The nanobody in this study covers one side of arthropod Elongin-B: an exposed stretch of β-strand, the helix lying beside it and a few nearby loops. Any effect on binding described here, like every structure, comes from computed predictions and not from measurements at the bench.

Target sequence: MDVFLMIRRHKTTIFTDAKENTSVAELKRMIEGILKVRPHDQKLYNQDNEVMEDENTLQDYGIQMSTAKAQAPAQLGLALRDEHGEFEPLEITPYSSPPDLPEVMKNQEAANGQEQVA

Starting nanobody: DVQLVESGGGSVQAGGSLRLSCAASGKTSGIKIMGWFRQAPGKEREGVAAGNVRYDAAYYADSVKGRFTVSLDNAENTVYLQMNSLKPEDTALYYCAASLGRYFVTNADDGNYYWGQGTQVTVSS

Structure prediction before any mutation:
């Protein structure tokens, strides 16, 4: 079954489709072709920031046709291994916000925050 | 070997609209995603919008969501970008891109894309 993904790291977004039974390893090989980073140097996170293991499928992490739709793709996080061999922290620039936050926080984010990603 | 030809660029006042077109020719049967990038002077090229030729699925950058619409005409091998409510910050050289892969990447120069020559969009305030 077809699922739609937005894989995000810093300011990079990869928009793609996959199958519910696509393995995490297979997804990392696609990312290797795009970003030129070995799968071993990648760490993927699902929508709930759960680490996704290579041998499991997207469906095992809640990515399924009913939730990862063409008009509402699943948001996945990507972290890469740094030059010291440690994974960077998961950090998605809040450039775009999916603000489920209270209105007070919306006001904080409003006009300025876009750029205040710095 | 795919060739892409953009058209539809031009100058418009803020709040106006433009429609970009990009026609693909050559070995087009393998194209799976077509989309648009833009580059403003002094800035890095960024992904703007992309559509999947097989599914009714589209990507939009946050800065254009709700204002721009990408559409594809598979019979004509043509992708369109309808740009509404244009702002001065939309001023840029807009490039069409076609991918044989099933992905669109917003800020990476990927050698798997075919690129058009670019069409200038200028939005005056």

Residues are numbered sequentially along each chain, without an antibody numbering scheme. At the start, the binder's CDR3 runs along the target strand from T12 to D17 and reaches I34 on the helix, while CDR2 lies over target D2, F4, M6, T13, F15 and A70. Each trial alters the best design so far, called the incumbent. Changes always refer to the binder.

What happens when Y55N, Y103H, V105Y and D110I are made together? Binder Y55 hydrogen-bonds to target D2 and rests on F4, Y103 touches target I34, V105 sits against target I14 and I34, and D110 has no steady partner. The combination is a far poorer predicted binder, and the starting design stays. No reliable pose emerges. Disturbing three contact residues at once may be too much, but no single change can be blamed.

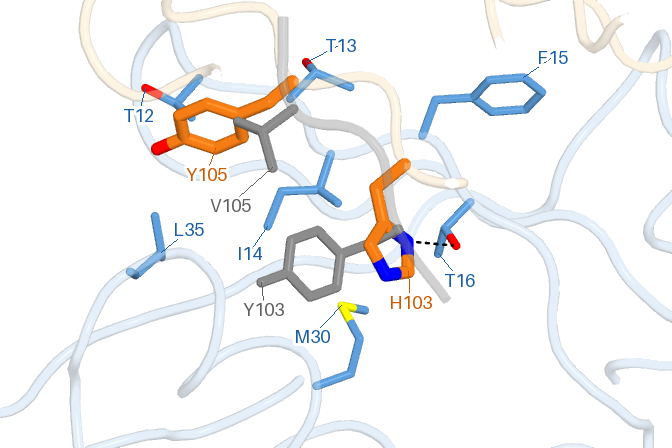
Y103H and V105Y near target I14, T16 and M30, with old side chains in gray, new ones in orange and target residues in blue. Each close-up shows one of several predicted models, with close polar atoms joined by dashes; the text goes by what most predictions agree on, which may be fewer bonds.

How does the pair Y103I and T106S fare? In CDR3, Y103 touches only target I34, while T106 lies against target T13 and hydrogen-bonds to the backbone of K11 and T13. The pair is favored by the calculation and becomes the incumbent. In a shifted pose, I103 reaches target T16, M30 and I34, and S106 keeps the bonds to T13. Binder D110 gains contact with target L35, although hydrogen bonds to target K11, T12 and T16 disappear. A compact, branched side chain may nestle between strand and helix more readily than a flat ring, but the two changes share the credit.

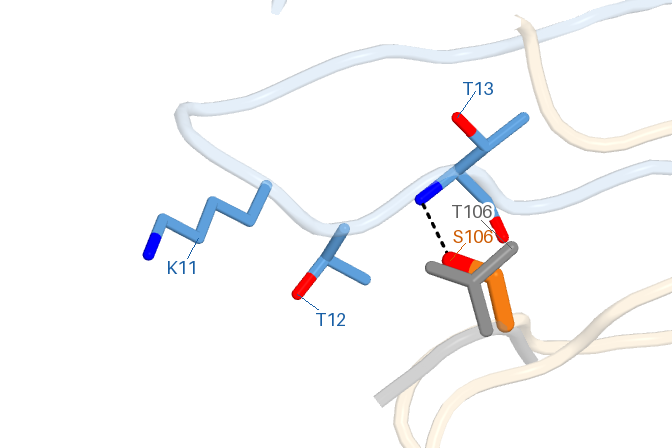
T106S beside target K11, T12 and T13, with the old binder laid onto the new pose.

What about R54H with F104L? R54 in CDR2 has no lasting target contact, whereas F104 in CDR3 rests on target F15 and pairs with it backbone to backbone. These changes are expected to hurt badly and are dropped. The complex has no dependable pose. Losing the aromatic ring next to target F15 is a plausible cause, though R54H may contribute.

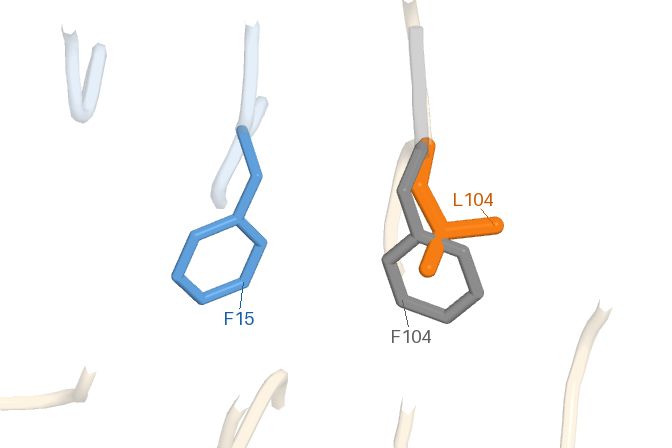
F104L next to target F15.

How does F104W alone compare, putting a larger ring where binder F104 meets target F15? It is a much poorer predicted binder than the incumbent. W104 retains both the backbone hydrogen bond and the packing against target F15, but the pose moves. The contacts do not explain the loss, though the bulkier indole may fit less comfortably.

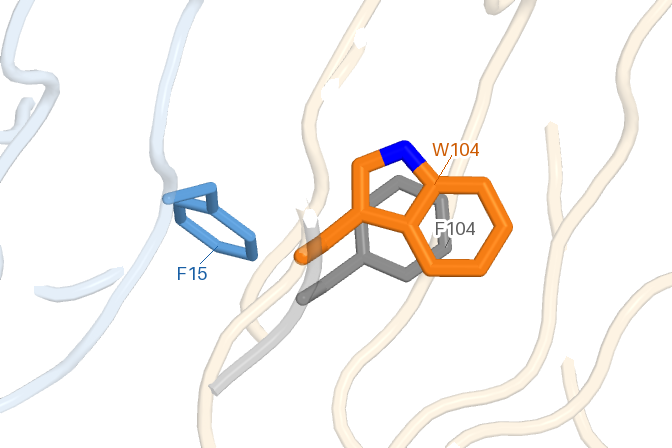
F104W next to target F15.

And F104Y, which adds only a hydroxyl to the ring lying on target F15? This change is strongly disfavored by the calculation. Y104 keeps the same contacts, yet the binder shifts and its Y59 loses touch with target F15. With leucine, tryptophan and tyrosine variants all faring badly, the site seems to require the particular size and nonpolar edge of phenylalanine. F104 stays.

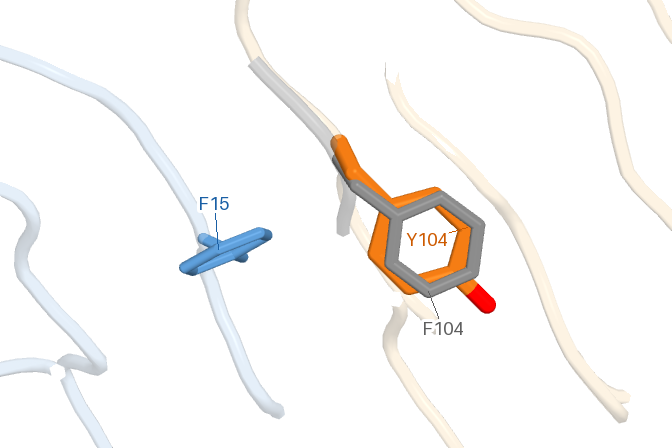
F104Y next to target F15.

What follows from G30N and S106D? G30 in CDR1 makes no steady contact, and S106 hydrogen-bonds to the backbone of target T13. Together they are predicted to be very harmful, so neither is kept. N30 finds no partner, D106 preserves the bonds and packs on target T13, and binder D110 leaves target L35 as the pose moves. A negative charge near backbone carbonyls could be costly, as could losing a flexible glycine, and this trial cannot separate the two.

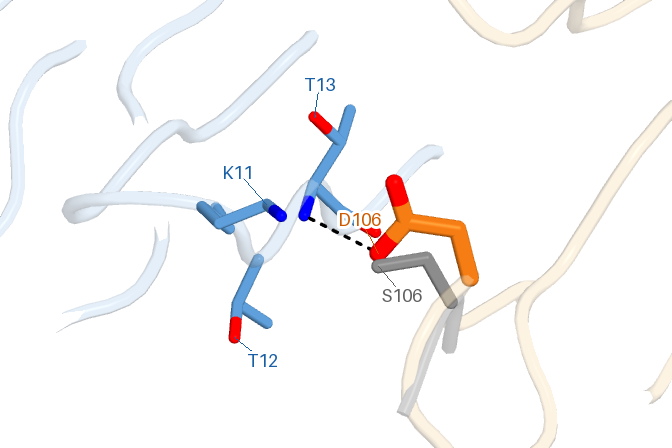
S106D beside target K11, T12 and T13.

What does R102Y do at the CDR3 position whose arginine lies against target D17 and forms a salt bridge with it? The change is expected to hurt severely, and the incumbent stands. No trustworthy pose is found. Since this is the only change, the arginine itself appears important, probably because tyrosine cannot supply a positive charge opposite the target's aspartate.

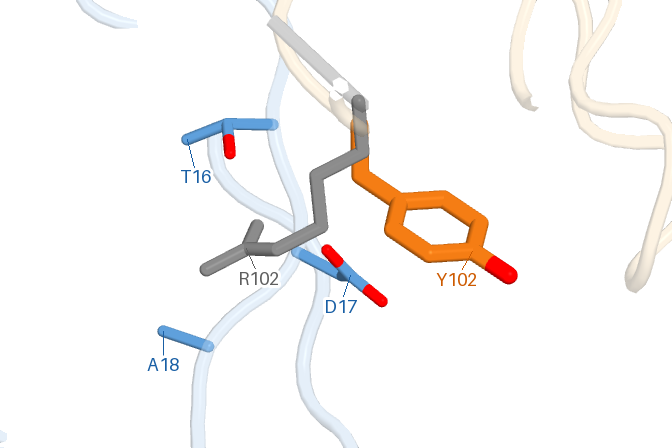
R102Y near target T16, D17 and A18.

Where do R54D and I103Y lead? Binder R54 has no steady partner, while I103 contacts target T16, M30 and I34. The result is a poorer predicted binder and is set aside. D54 stays out of contact, and Y103 touches only target I34. Binder R102 trades its packing on target D17 for a backbone hydrogen bond to T16. The narrower set of contacts at 103 may matter, but so may the charge reversal at 54.

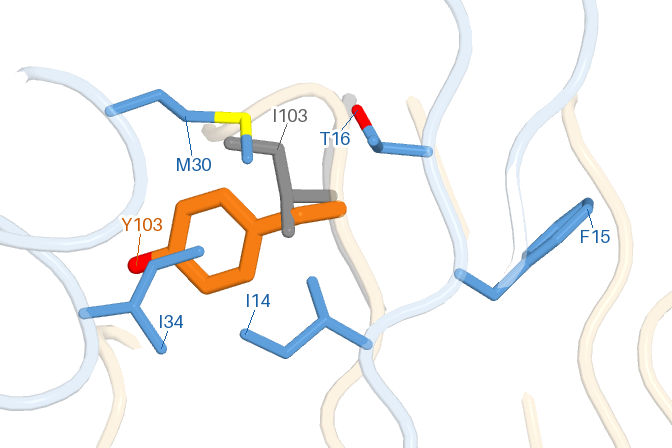
I103Y among target T16, M30 and I34.

What is the effect of Y55H, given that this CDR2 tyrosine hydrogen-bonds to target D2 and packs on F4? It is predicted to be harmful, and tyrosine remains. H55 still touches target F4 but makes no bond to D2, and in the altered pose binder D110 loses target L35. The smaller, more polar ring may be a poorer cover for F4, and the missing bond may add to the cost.

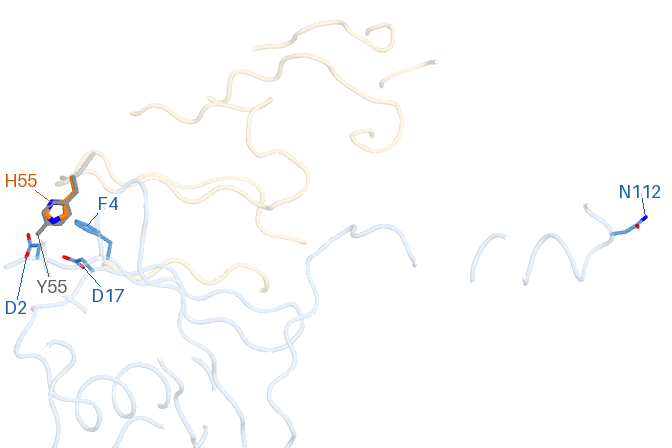
Y55H near target D2, F4 and D17.

How does the design respond to D110L, where the CDR3 aspartate lies against target L35? The change is expected to help, and it joins the incumbent. The pose adjusts, with L110 only grazing target T12, I34 and L35. Such light contact offers little explanation, so the benefit may come from removing a charge beside a hydrophobic patch, where a carboxylate would give up water without finding a partner.

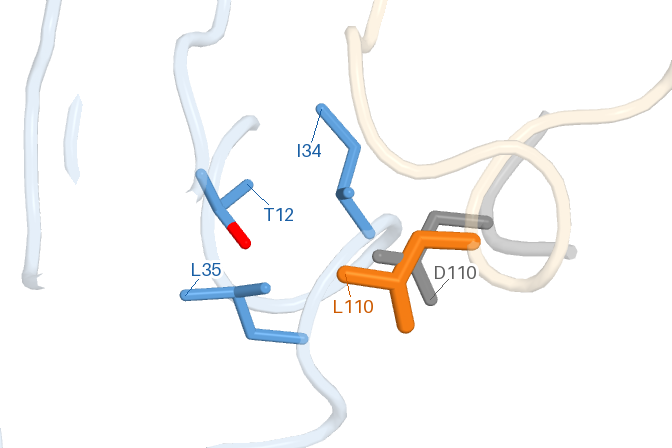
D110L near target T12, I34 and L35.

What comes of D56E, lengthening a CDR2 residue that now has a backbone hydrogen bond to target Q71? It is predicted to be harmless but brings no clear gain, so D56 stays. E56 merely brushes target A70 and Q71, and binder Y55 stops packing on target D2. These peripheral contacts seem to carry little weight.

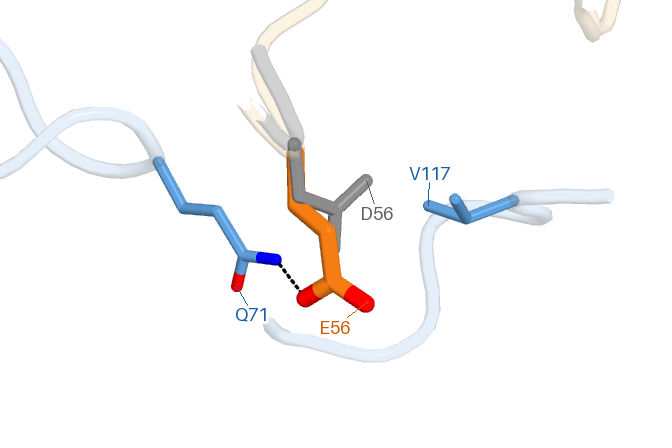
D56E near target Q71, with the old binder laid onto the new pose.

How about V105I, adding one carbon to the CDR3 valine that sits on target I14 and I34? The calculation neither favors nor disfavors it, and valine is retained. I105 holds target I34 but loses I14. As the pose shifts, binder N107 meets target T12 and binder Y55 loses its packing on target D2. Either branched hydrophobic residue appears to serve here.

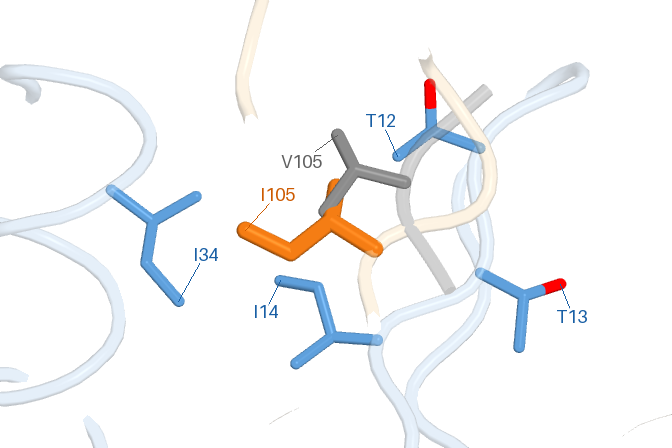
V105I near target I14 and I34.

What do V53A, D56E, A57M and R102Y do as a group? Binder V53 has no steady contact, D56 bonds to target Q71, and A57 lies on target F15 and A70. R102 now hydrogen-bonds to target T16 and D17 alongside its salt bridge. The group is disfavored by the calculation and discarded. A53 touches nothing consistently, E56 skims target Q71, M57 keeps only F15, and Y102 scarcely reaches F15. Binder Y55 also loses target D2. The missing arginine is the leading suspect, since R102Y was damaging alone and D56E was not.

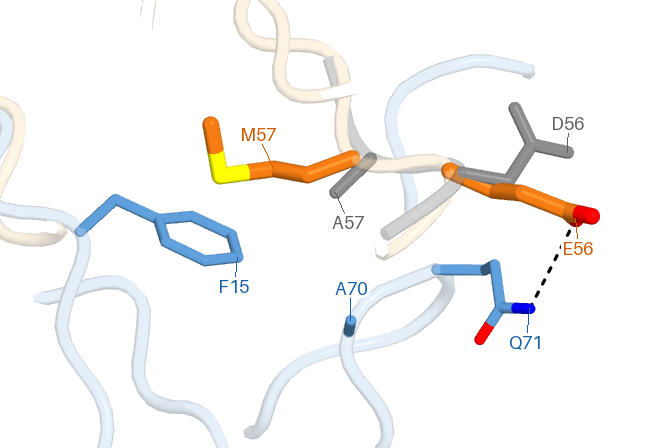
A57M and D56E near target F15, A70 and Q71, with the old binder laid onto the new pose.

What do N52F, V53T, A58K and A108P do as a group? In CDR2, N52 and V53 lack steady contacts and A58 just brushes target F15, while A108 in CDR3 has no regular partner. This variant is a better predicted binder, and all four changes pass into the incumbent. F52 now packs on target F15, K58 still only brushes it, and T53 and P108 make no steady contact. In the shifted pose, binder D56 gains a hydrogen bond to target Q71 and binder S106 one to the backbone of target K11, while binder Y55 lets go of target D2. Extra aromatic cover for F15 is an attractive explanation, and proline might stiffen CDR3, but neither is tested alone.

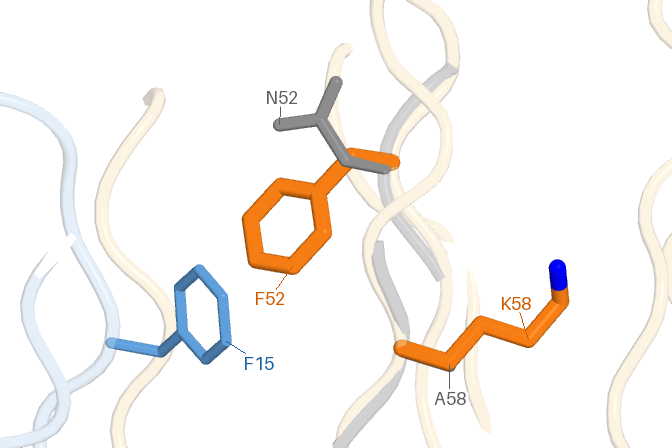
N52F and A58K near target F15, with the old binder laid onto the new pose.

What if I103Y and S106T restore the starting residues in this setting? Binder I103 spans target T16, M30 and I34, and S106 bonds to the backbone of target K11 and T13. The pair is predicted to be about neutral, leaving the incumbent in place. Y103 again touches only target I34, and T106 holds T13 but not K11. Elsewhere, the binder gains packing on target D2, M6 and T16, while its A57 loses target F15 and its V105 loses target I34. These exchanges may cancel, suggesting that the earlier advantage of I103 with S106 depends on the surrounding residues.

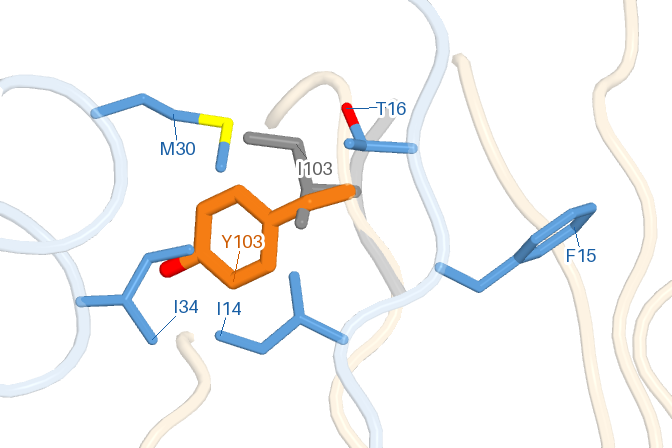
I103Y among target T16, M30 and I34.

How do Y55F and K58I compare, now that binder Y55 packs only on target F4 and K58 hardly meets target F15? They are expected neither to help nor to hurt, and are not adopted. F55 contacts target F4 and D17, I58 lightly touches F15, A70 and Q71, and binder Y59 picks up target M6. With the bond to target D2 already absent, a six-membered aromatic ring at 55 seems sufficient.

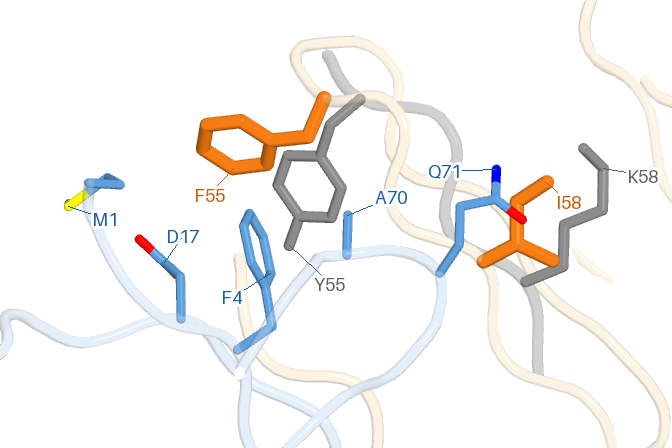
Y55F and K58I near target F4, D17, A70 and Q71.

What results from A57F with R102Q? Binder A57 fits against target F15 and A70, and R102 holds target T16 and D17 through hydrogen bonds and the salt bridge to D17. The pair is predicted to be harmful and is not carried forward. F57 reaches target M6, F15 and P73, but Q102 makes only glancing contact with F15 and D17. Binder F104 loses its packing on target F15, and binder D56 loses a hydrogen bond to target Q71. The lost charge probably matters, and the large ring at 57 may also crowd F104 aside.

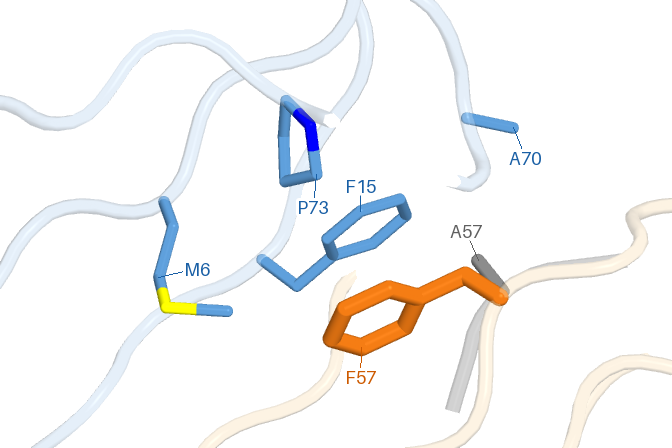
A57F among target M6, F15, A70 and P73.

The best design overall carries N52F, V53T, A58K, Y103I, T106S, A108P and D110L. It is a far better predicted binder than the starting nanobody, and its interface is modelled with confidence.

Final nanobody: DVQLVESGGGSVQAGGSLRLSCAASGKTSGIKIMGWFRQAPGKEREGVAAGFTRYDAKYYADSVKGRFTVSLDNAENTVYLQMNSLKPEDTALYYCAASLGRIFVSNPDLGNYYWGQGTQVTVSS

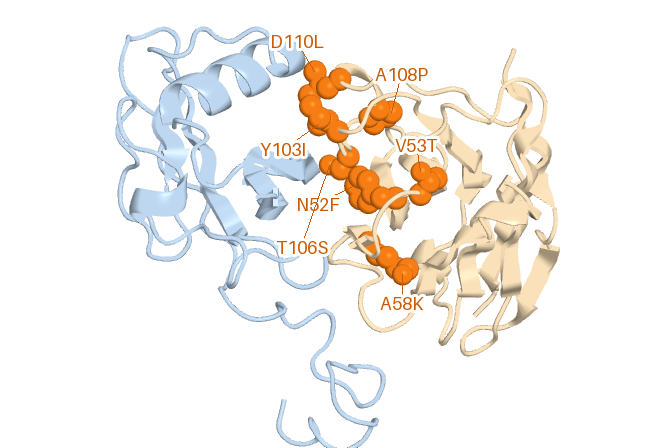
The whole final complex, with the target in pale blue, the binder in pale orange and side chains that differ from the start as orange spheres.

For this target, the predictions favor a CDR3 that pairs with the exposed strand, binder 104 to target F15 and binder 106 to target T13. The clearest side-chain preferences are phenylalanine at 104, against target F15, and arginine at 102, opposite target D17. Serine or threonine suits 106. Toward the target helix around M30, I34 and L35, hydrophobic binder residues do well: valine or isoleucine at 105, leucine at 110 and isoleucine at 103, where tyrosine is tolerated in some settings.

In CDR2, the predictions favor tyrosine or phenylalanine at 55 over target F4. The best design also places F52 and a small A57 on target F15 and forms a salt bridge from framework D62 to target R8, though none of these is tested alone. The calculations argue against larger or hydroxylated rings at 104, uncharged replacements for R102, histidine at 55 and aspartate at 110. Leucine at 104, aspartate at 106 and bulky residues at 57 also deserve caution, but they fare poorly only in combination with other changes, the only way they are tried.